# Side-chain changes in a minibinder against phosphoglycolate phosphatase

The target is a bacterial phosphoglycolate phosphatase.

Target sequence: MIKVVIFDCDGVMFDSKEANIAYYNHILRELGLPPLGEEEVAFVHASTADQAVEFLLSRRRIAEIEAFHRRRRGTDYRPFIKLMKPEPHLREVLEALPPEVKKAISTNRTYTIGEVLAYHGLEKYFDLVVSALDVKRPKPHPDSLEKIIEHFRIRPDEALFVGDTFADEKAAHEAKTPFVAYKNPSLRADYHIEDLIELIEIVREPLRRSGRS

Starting binder sequence: SEEEEQDAKDMKLLRLMSNALAAILQHIQMLRERIREGVTGGLAEIQKKLKIFMKLFKELGAKYLELLEKHVAKGNVDPQKIKDIKEARKAVN

Backbone model:
């Protein structure tokens, strides 16, 4: 029986790729550099933020790399929150999940998660929010999922983690938590969904697990 | 010296390239494994991503190998890294 549904933020609750692209392009423009090319945009869409930044910089000159790091550290992400798009049916699912099922967030975001939730009117739906600042090791380590499991005093198999990246997959595997891959067929998961509305049926009638392999 | 400064910059770039190549390779391997296990939908999208990432790996891998060979010749980098990237390029092909 699923007692807690855990959501990743970026790529699950929100399509953040356009916000991130705008953020990187803002930094590049401030430095007098060309915006992201088509292949770089494709890589950003497939990757974590850290992977995307390392890839983008791997193709640049050292002076540009150093300038990008300095400008990035000094550039506030908050103005780009408005470019984050709630994934289809997010609010509907949060309202439709059984009231006895708790809802939590596991995110590698640091200082912006509260403002993201406030801007989109979603604070009231979540019983616990665990950011990268709340754990020693963010995903792909299991620390955030383990913190949530401990907080609710449940077994790992009573939580359902919804993610979209390799970091999410690895964190769920290490935490021994059932994993839902959202809009990413390349991941190994107990469930693959294309629409968040599918979570309602999974929570109501979860498949009996035979073990993780 | 100016050469020593350039070598240090090259080492930093080699590290970024290595990290990026590892990430691209991981994506390629995951996509290929998904195809082998069978997909319930989204095969065309998987194949499109795979084509893009194979192209990115080939392009960045070539630049990485060139810079790597320069520094192996100078004694700055372990020659095993040449073997590792050549094996990875074969696996992607």

All structures and binding changes reported here are predictions from a computational model, not experimental observations.

## The helical face opposite target F43 and F55, and its surroundings

With R34Y+L60F, the binder likely ranks far below the starting design, which remains the current lead. In the lead, binder R34 on helix 1 rests against target P185, and binder L60 on helix 2 grazes target S58. The variant cannot be placed reliably on the target. Either aromatic ring may fit poorly, but their effects cannot be separated.

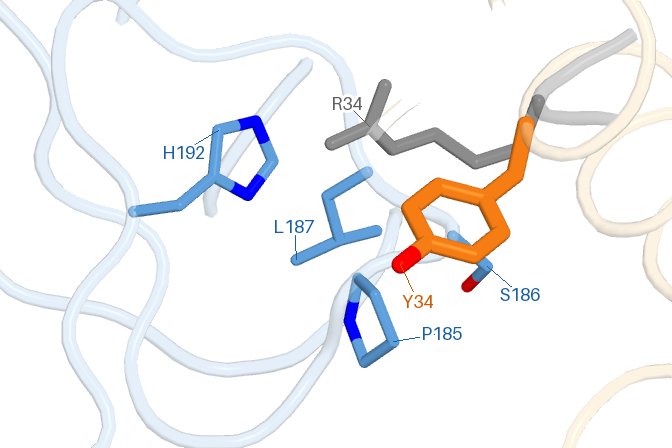
R34Y near target P185, S186, L187 and H192, with the variant overlaid on the earlier pose, the old side chain in gray, the new one in orange and target residues in blue. These views use one predicted model apiece and draw its polar contacts as dashes; the text goes by what most predictions agree on, which may be fewer bonds.

Predicted affinity following Q26L+F53S turns out much lower, and the pair is dropped. Binder Q26 only brushes target Q51 and F166, whereas binder F53 lies against target F43 and A46. The variant has no dependable bound arrangement. Replacing a large nonpolar ring with serine plausibly empties a hydrophobic contact, although Q26L may also contribute.

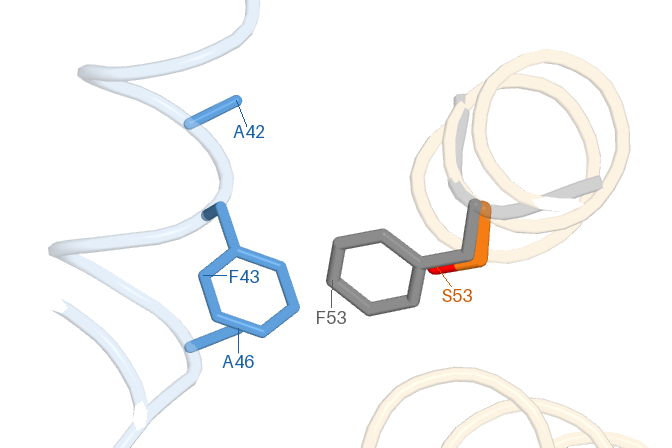
F53S near target A42, F43 and A46, with the variant overlaid on the earlier pose.

Introduce A23N and the result is a large decline in predicted binding, so the lead stands. Binder A23 fits against target F43 and Q51, and with asparagine the binding mode becomes uncertain. In these surroundings, the larger, polar amide may lack room or a hydrogen-bond partner.

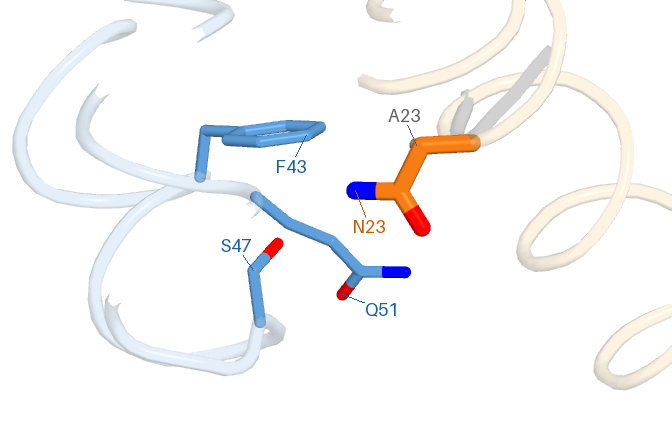
A23N near target F43, S47 and Q51, with the variant overlaid on the earlier pose.

With I24D, the binder likely falls far below the current lead. Binder I24 contacts the rings of target F43 and F55, while the aspartate variant finds no convincing position. Burying a carboxylate against these rings would cost hydration and remove nonpolar contact, a probable reason for the loss.

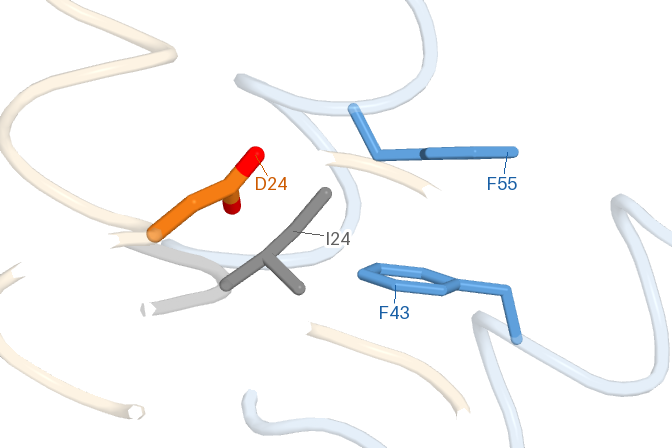
I24D beside target F43 and F55.

Modelled affinity after A23L+L60A is much lower, and neither change is kept. The pair enlarges the binder side chain facing target F43 and Q51 and shortens the one skimming target S58. No reliable complex emerges. Crowding at binder position 23 is possible, as is lost support at position 60.

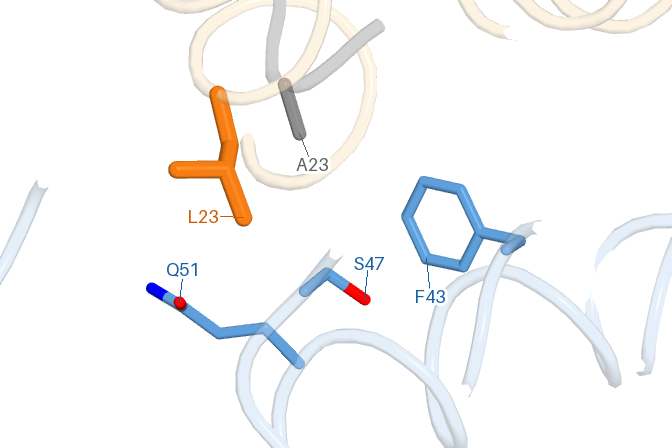
A23L near target F43, S47 and Q51.

Introduce A20Y and predicted binding drops sharply, leaving the lead in place. The methyl group of binder A20 sits against target F55, and the tyrosine variant has no well-defined placement. Alanine probably lets helix 1 approach more closely than a bulky ring allows.

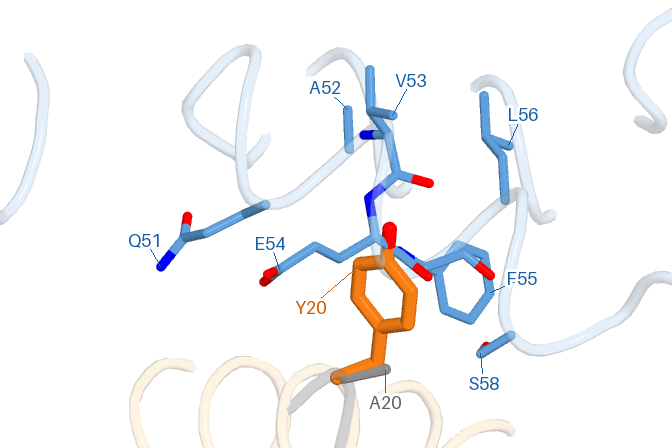
A20Y near target Q51, E54, F55 and S58, with the variant overlaid on the earlier pose.

## Helix 2 near target A42 and R61

With K49L, the binder likely ranks above the starting design, and this variant becomes the current lead. Binder K49 makes no persistent target contact, and leucine only just reaches target A42. A nonpolar side chain may suit that neighbourhood or steady the binder's helices, but so light a contact does not fully explain the gain.

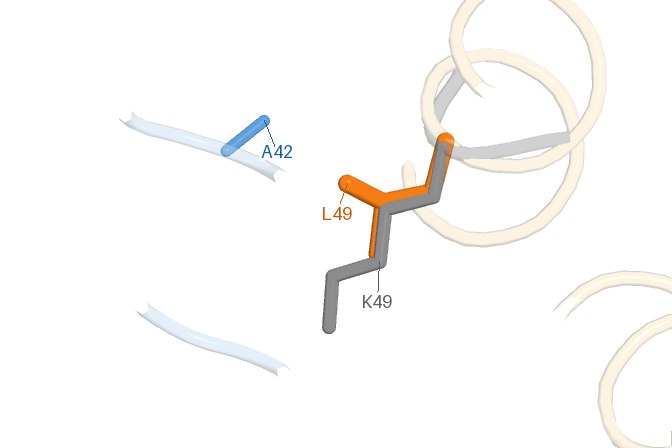
K49L near target A42, with the old binder overlaid on the new pose.

Predicted affinity following K63D turns out higher, and the change joins K49L in the lead. Binder K63 has no stable partner on the target, whereas aspartate lies against target R61 and forms a salt bridge with it. Reversing the charge beside an arginine probably accounts for the improvement. Helix 1 contacts also shift: binder L13 moves from target S58 to R61, binder K12 and L16 reach target A63, and binder K9 and L16 leave target I62 and S58, respectively.

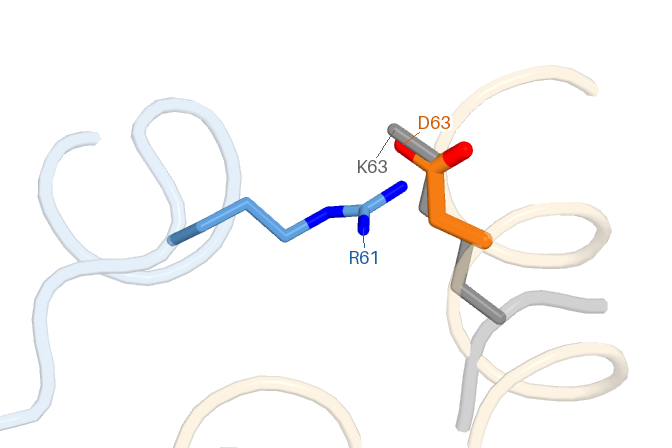
K63D beside target R61.

## The flanks near target F166, P185 and E39

Introduce M30Q and there is no appreciable shift in predicted binding, so the lead keeps methionine. Binder M30 rests on target F166, which glutamine only grazes, while binder H27 gains a hydrogen bond to the backbone of target A46. The two effects may offset each other, or the methionine contact may matter little.

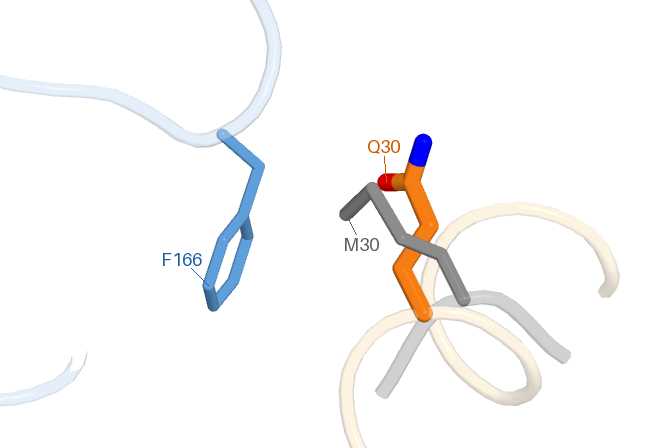
M30Q near target F166.

With E37D+L60N, the binder likely ranks far below the current lead, and both changes are discarded. In the lead, binder E37 forms a salt bridge and a backbone hydrogen bond with target R188, and binder L60 now sits against target S58. The variant's placement is unresolved. Aspartate keeps the charge but shortens its reach, and asparagine makes a nonpolar contact polar, so either could be responsible.

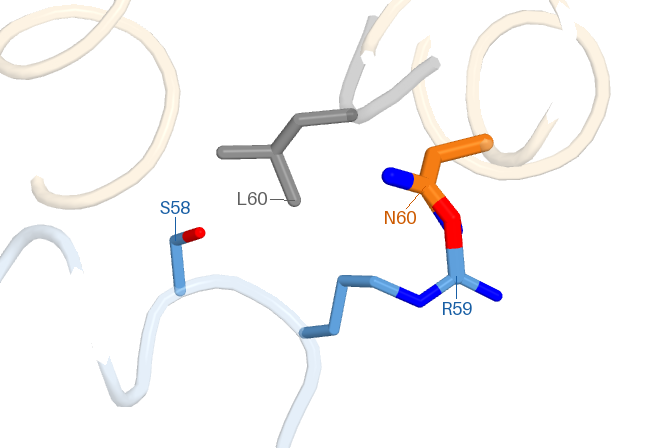
L60N near target S58 and R59.

Computed affinity after L31V+G42N is about the same, and the pair is not adopted. Shortening binder L31 removes its contact with target F166, while asparagine at binder loop position 42 lies more fully against target P185 and S186 than glycine does. Elsewhere, binder H27 bonds to the backbone of target A46, binder R34 meets target R188, and binder K12 leaves target A63. These gains and losses may cancel.

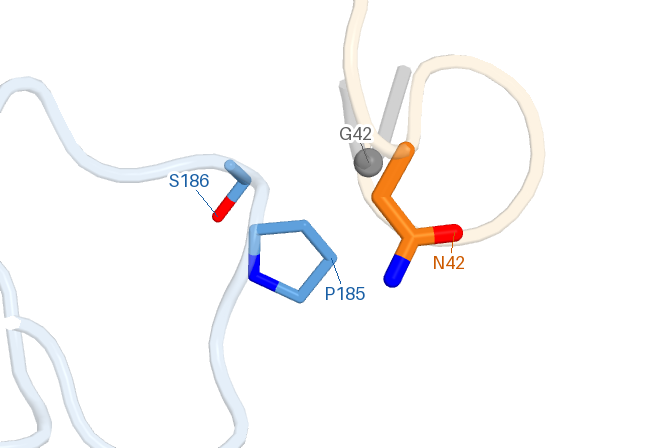
G42N beside target P185 and S186.

Introduce L56I+E66M and predicted binding declines, so the lead is retained. Isoleucine preserves the contacts of binder L56 with target E39 and F55 and adds target F43, but methionine gives up the salt bridge between binder E66 and target R61. Other contacts rearrange: binder K48 pairs with target E38, for example, while binder K12 and L16 lose target A63. The missing bridge to R61 is a plausible cause, though the branched isoleucine could also disturb helix 2.

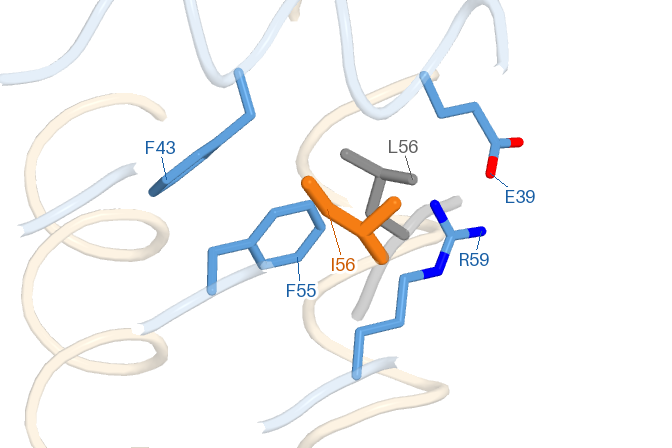
L56I among target E39, F43, F55 and R59.

## Helix 1 and the adjoining end of helix 2

With A20F, the binder likely ranks far below the current lead, which keeps alanine. The close contact of binder A20 with target F55 gives way to an uncertain complex. Phenylalanine fares like tyrosine despite lacking the hydroxyl, which points to ring size as the problem.

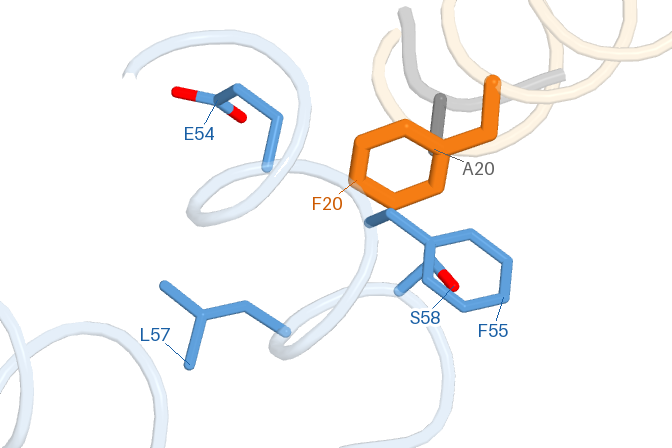
A20F near target E54, F55, L57 and S58.

Predicted affinity following R15E is essentially unchanged, and the change is set aside. Neither side chain holds a contact with the target, although binder R34 gains a hydrogen bond to the backbone of target S186. Unlike the reversal at binder position 63, this one has no charged partner, which probably explains its neutrality.

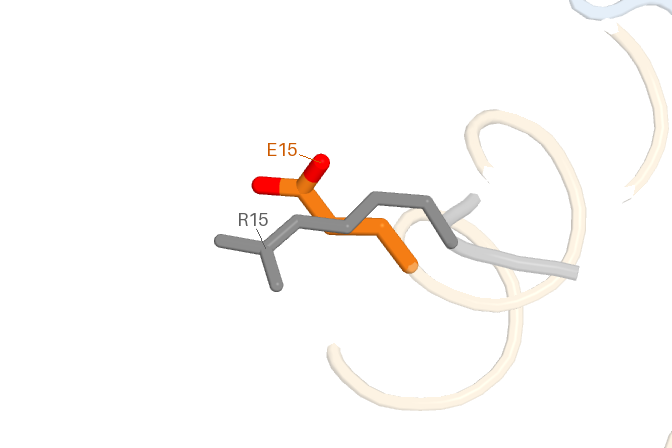
R15E, with no target residue close enough to be drawn.

Introduce I46E+L49M and modelled binding holds roughly level, so the lead stays the same. Glutamate loses the contact of binder I46 with target S186, while methionine reaches target A42 more fully than binder L49 does. An unfavorable approach between binder R34 and target R188 also disappears. The outcome is consistent with small, opposing effects at the periphery.

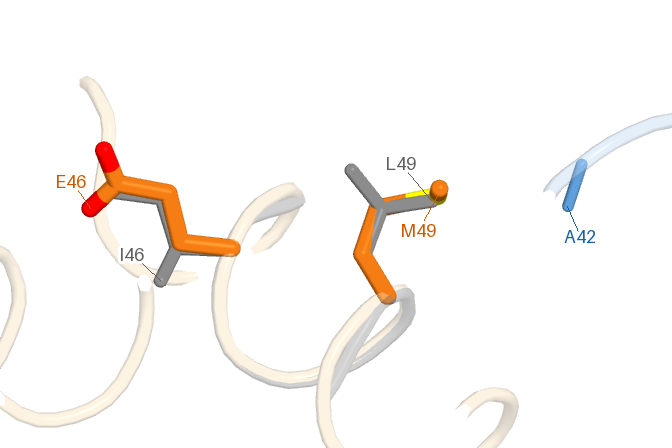
I46E+L49M with target A42, the old binder overlaid on the new pose.

With I24W, the binder likely ranks far below the current lead and is not carried forward. Binder I24 nestles against target F43 and F55, but the tryptophan variant has no trustworthy bound position. Together with I24D, this suggests that the site needs both nonpolar character and moderate size.

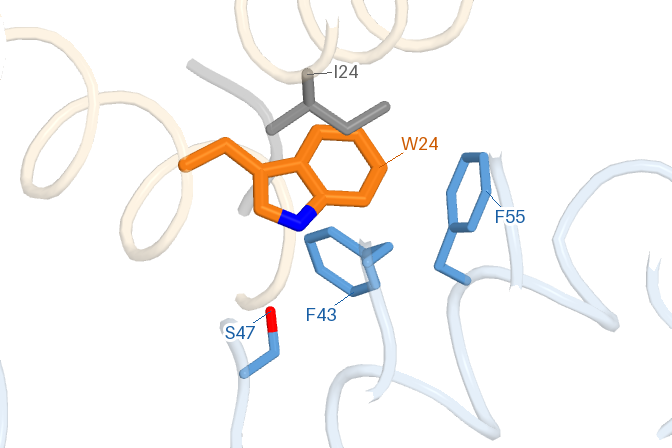
I24W near target F43, S47 and F55.

Predicted affinity after L16Y remains about the same, and leucine is retained. Tyrosine keeps the contacts of binder L16 with target E54, A63 and I65, adds target L57, and hydrogen-bonds to the backbone of target A63 and I65. Binder K9 also reaches target A63. The site evidently has room for a ring, and the new bonds may merely replace those made with water.

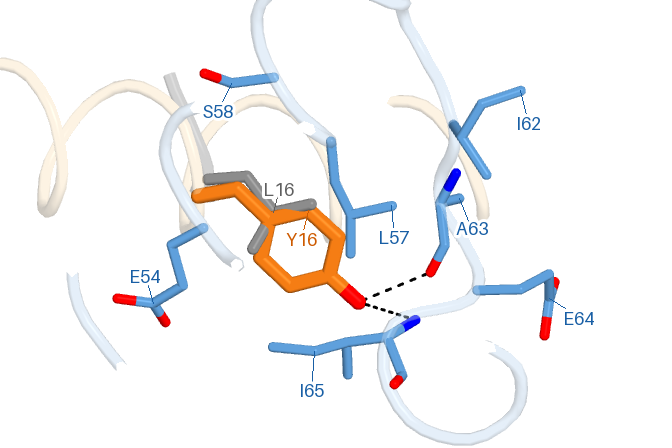
L16Y among target E54, L57, S58, I62, A63, E64 and I65.

Introduce A23N+H27F and predicted binding improves, making this design the new lead. Asparagine keeps the contact of binder A23 with target Q51 and adds a hydrogen bond to target E54. Phenylalanine gives up the hydrogen bond from binder H27 to target S47, but lies against target F43, A46, S47 and F166, a largely nonpolar patch suited to its ring. Binder L16 and M17 gain backbone hydrogen bonds to target S58, while binder R34 loses target F166 and its salt bridge to target E169.

A23N alone is strongly unfavorable in the starting design's prediction, so its effect appears to depend on context. H27F or the earlier K49L and K63D may seat the helix so that the amide finds a partner. Neither member of the pair can be credited separately.

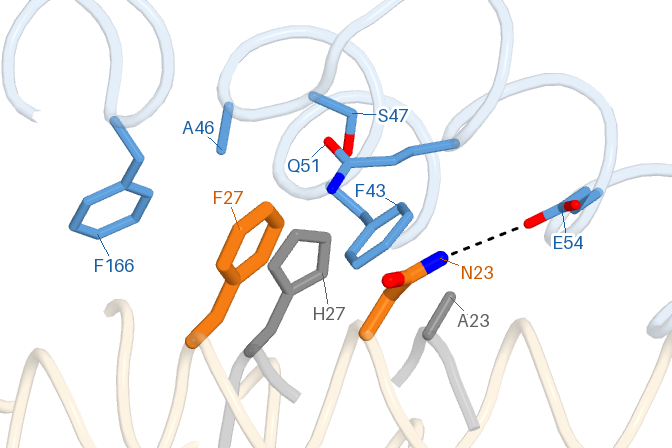
A23N+H27F among target F43, A46, S47, Q51, E54 and F166.

## The resulting interface

The best design overall carries A23N+H27F+K49L+K63D. It has a confidently modelled interface and is predicted to bind far better than the starting design.

Final binder sequence: SEEEEQDAKDMKLLRLMSNALANILQFIQMLRERIREGVTGGLAEIQKLLKIFMKLFKELGADYLELLEKHVAKGNVDPQKIKDIKEARKAVN

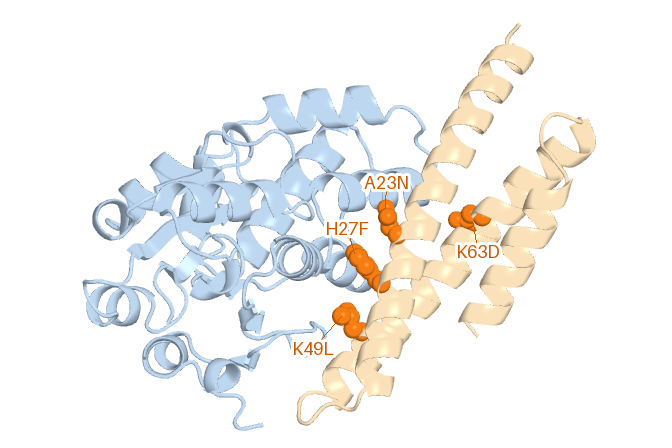
The whole final complex, with the target in pale blue, the binder in pale orange and the side chains that differ from the start as orange spheres.

The predictions favor a closely fitted nonpolar core over target F43 and F55, with a small side chain at binder position 20 and a medium aliphatic one at 24. Binder F27, F53 and L56 surround this core, though none is tested alone. Asparagine at binder position 23 bonds to target E54, but is favored only in the design that also carries F27, L49 and D63.

At the edges, the predictions favor leucine over lysine at binder position 49 and acidic residues facing target arginines. The clearest case is binder D63 opposite target R61, with less direct support for binder E66 at the same arginine and binder E37 at target R188. Binder positions 15, 16 and 30 tolerate the changes tried, without a predicted benefit.

The predictions disfavor aromatic rings at binder position 20, and aspartate or tryptophan at 24. They also suggest caution in replacing binder R34, F53 or L60, since every design that does so scores far worse, although always alongside a second change.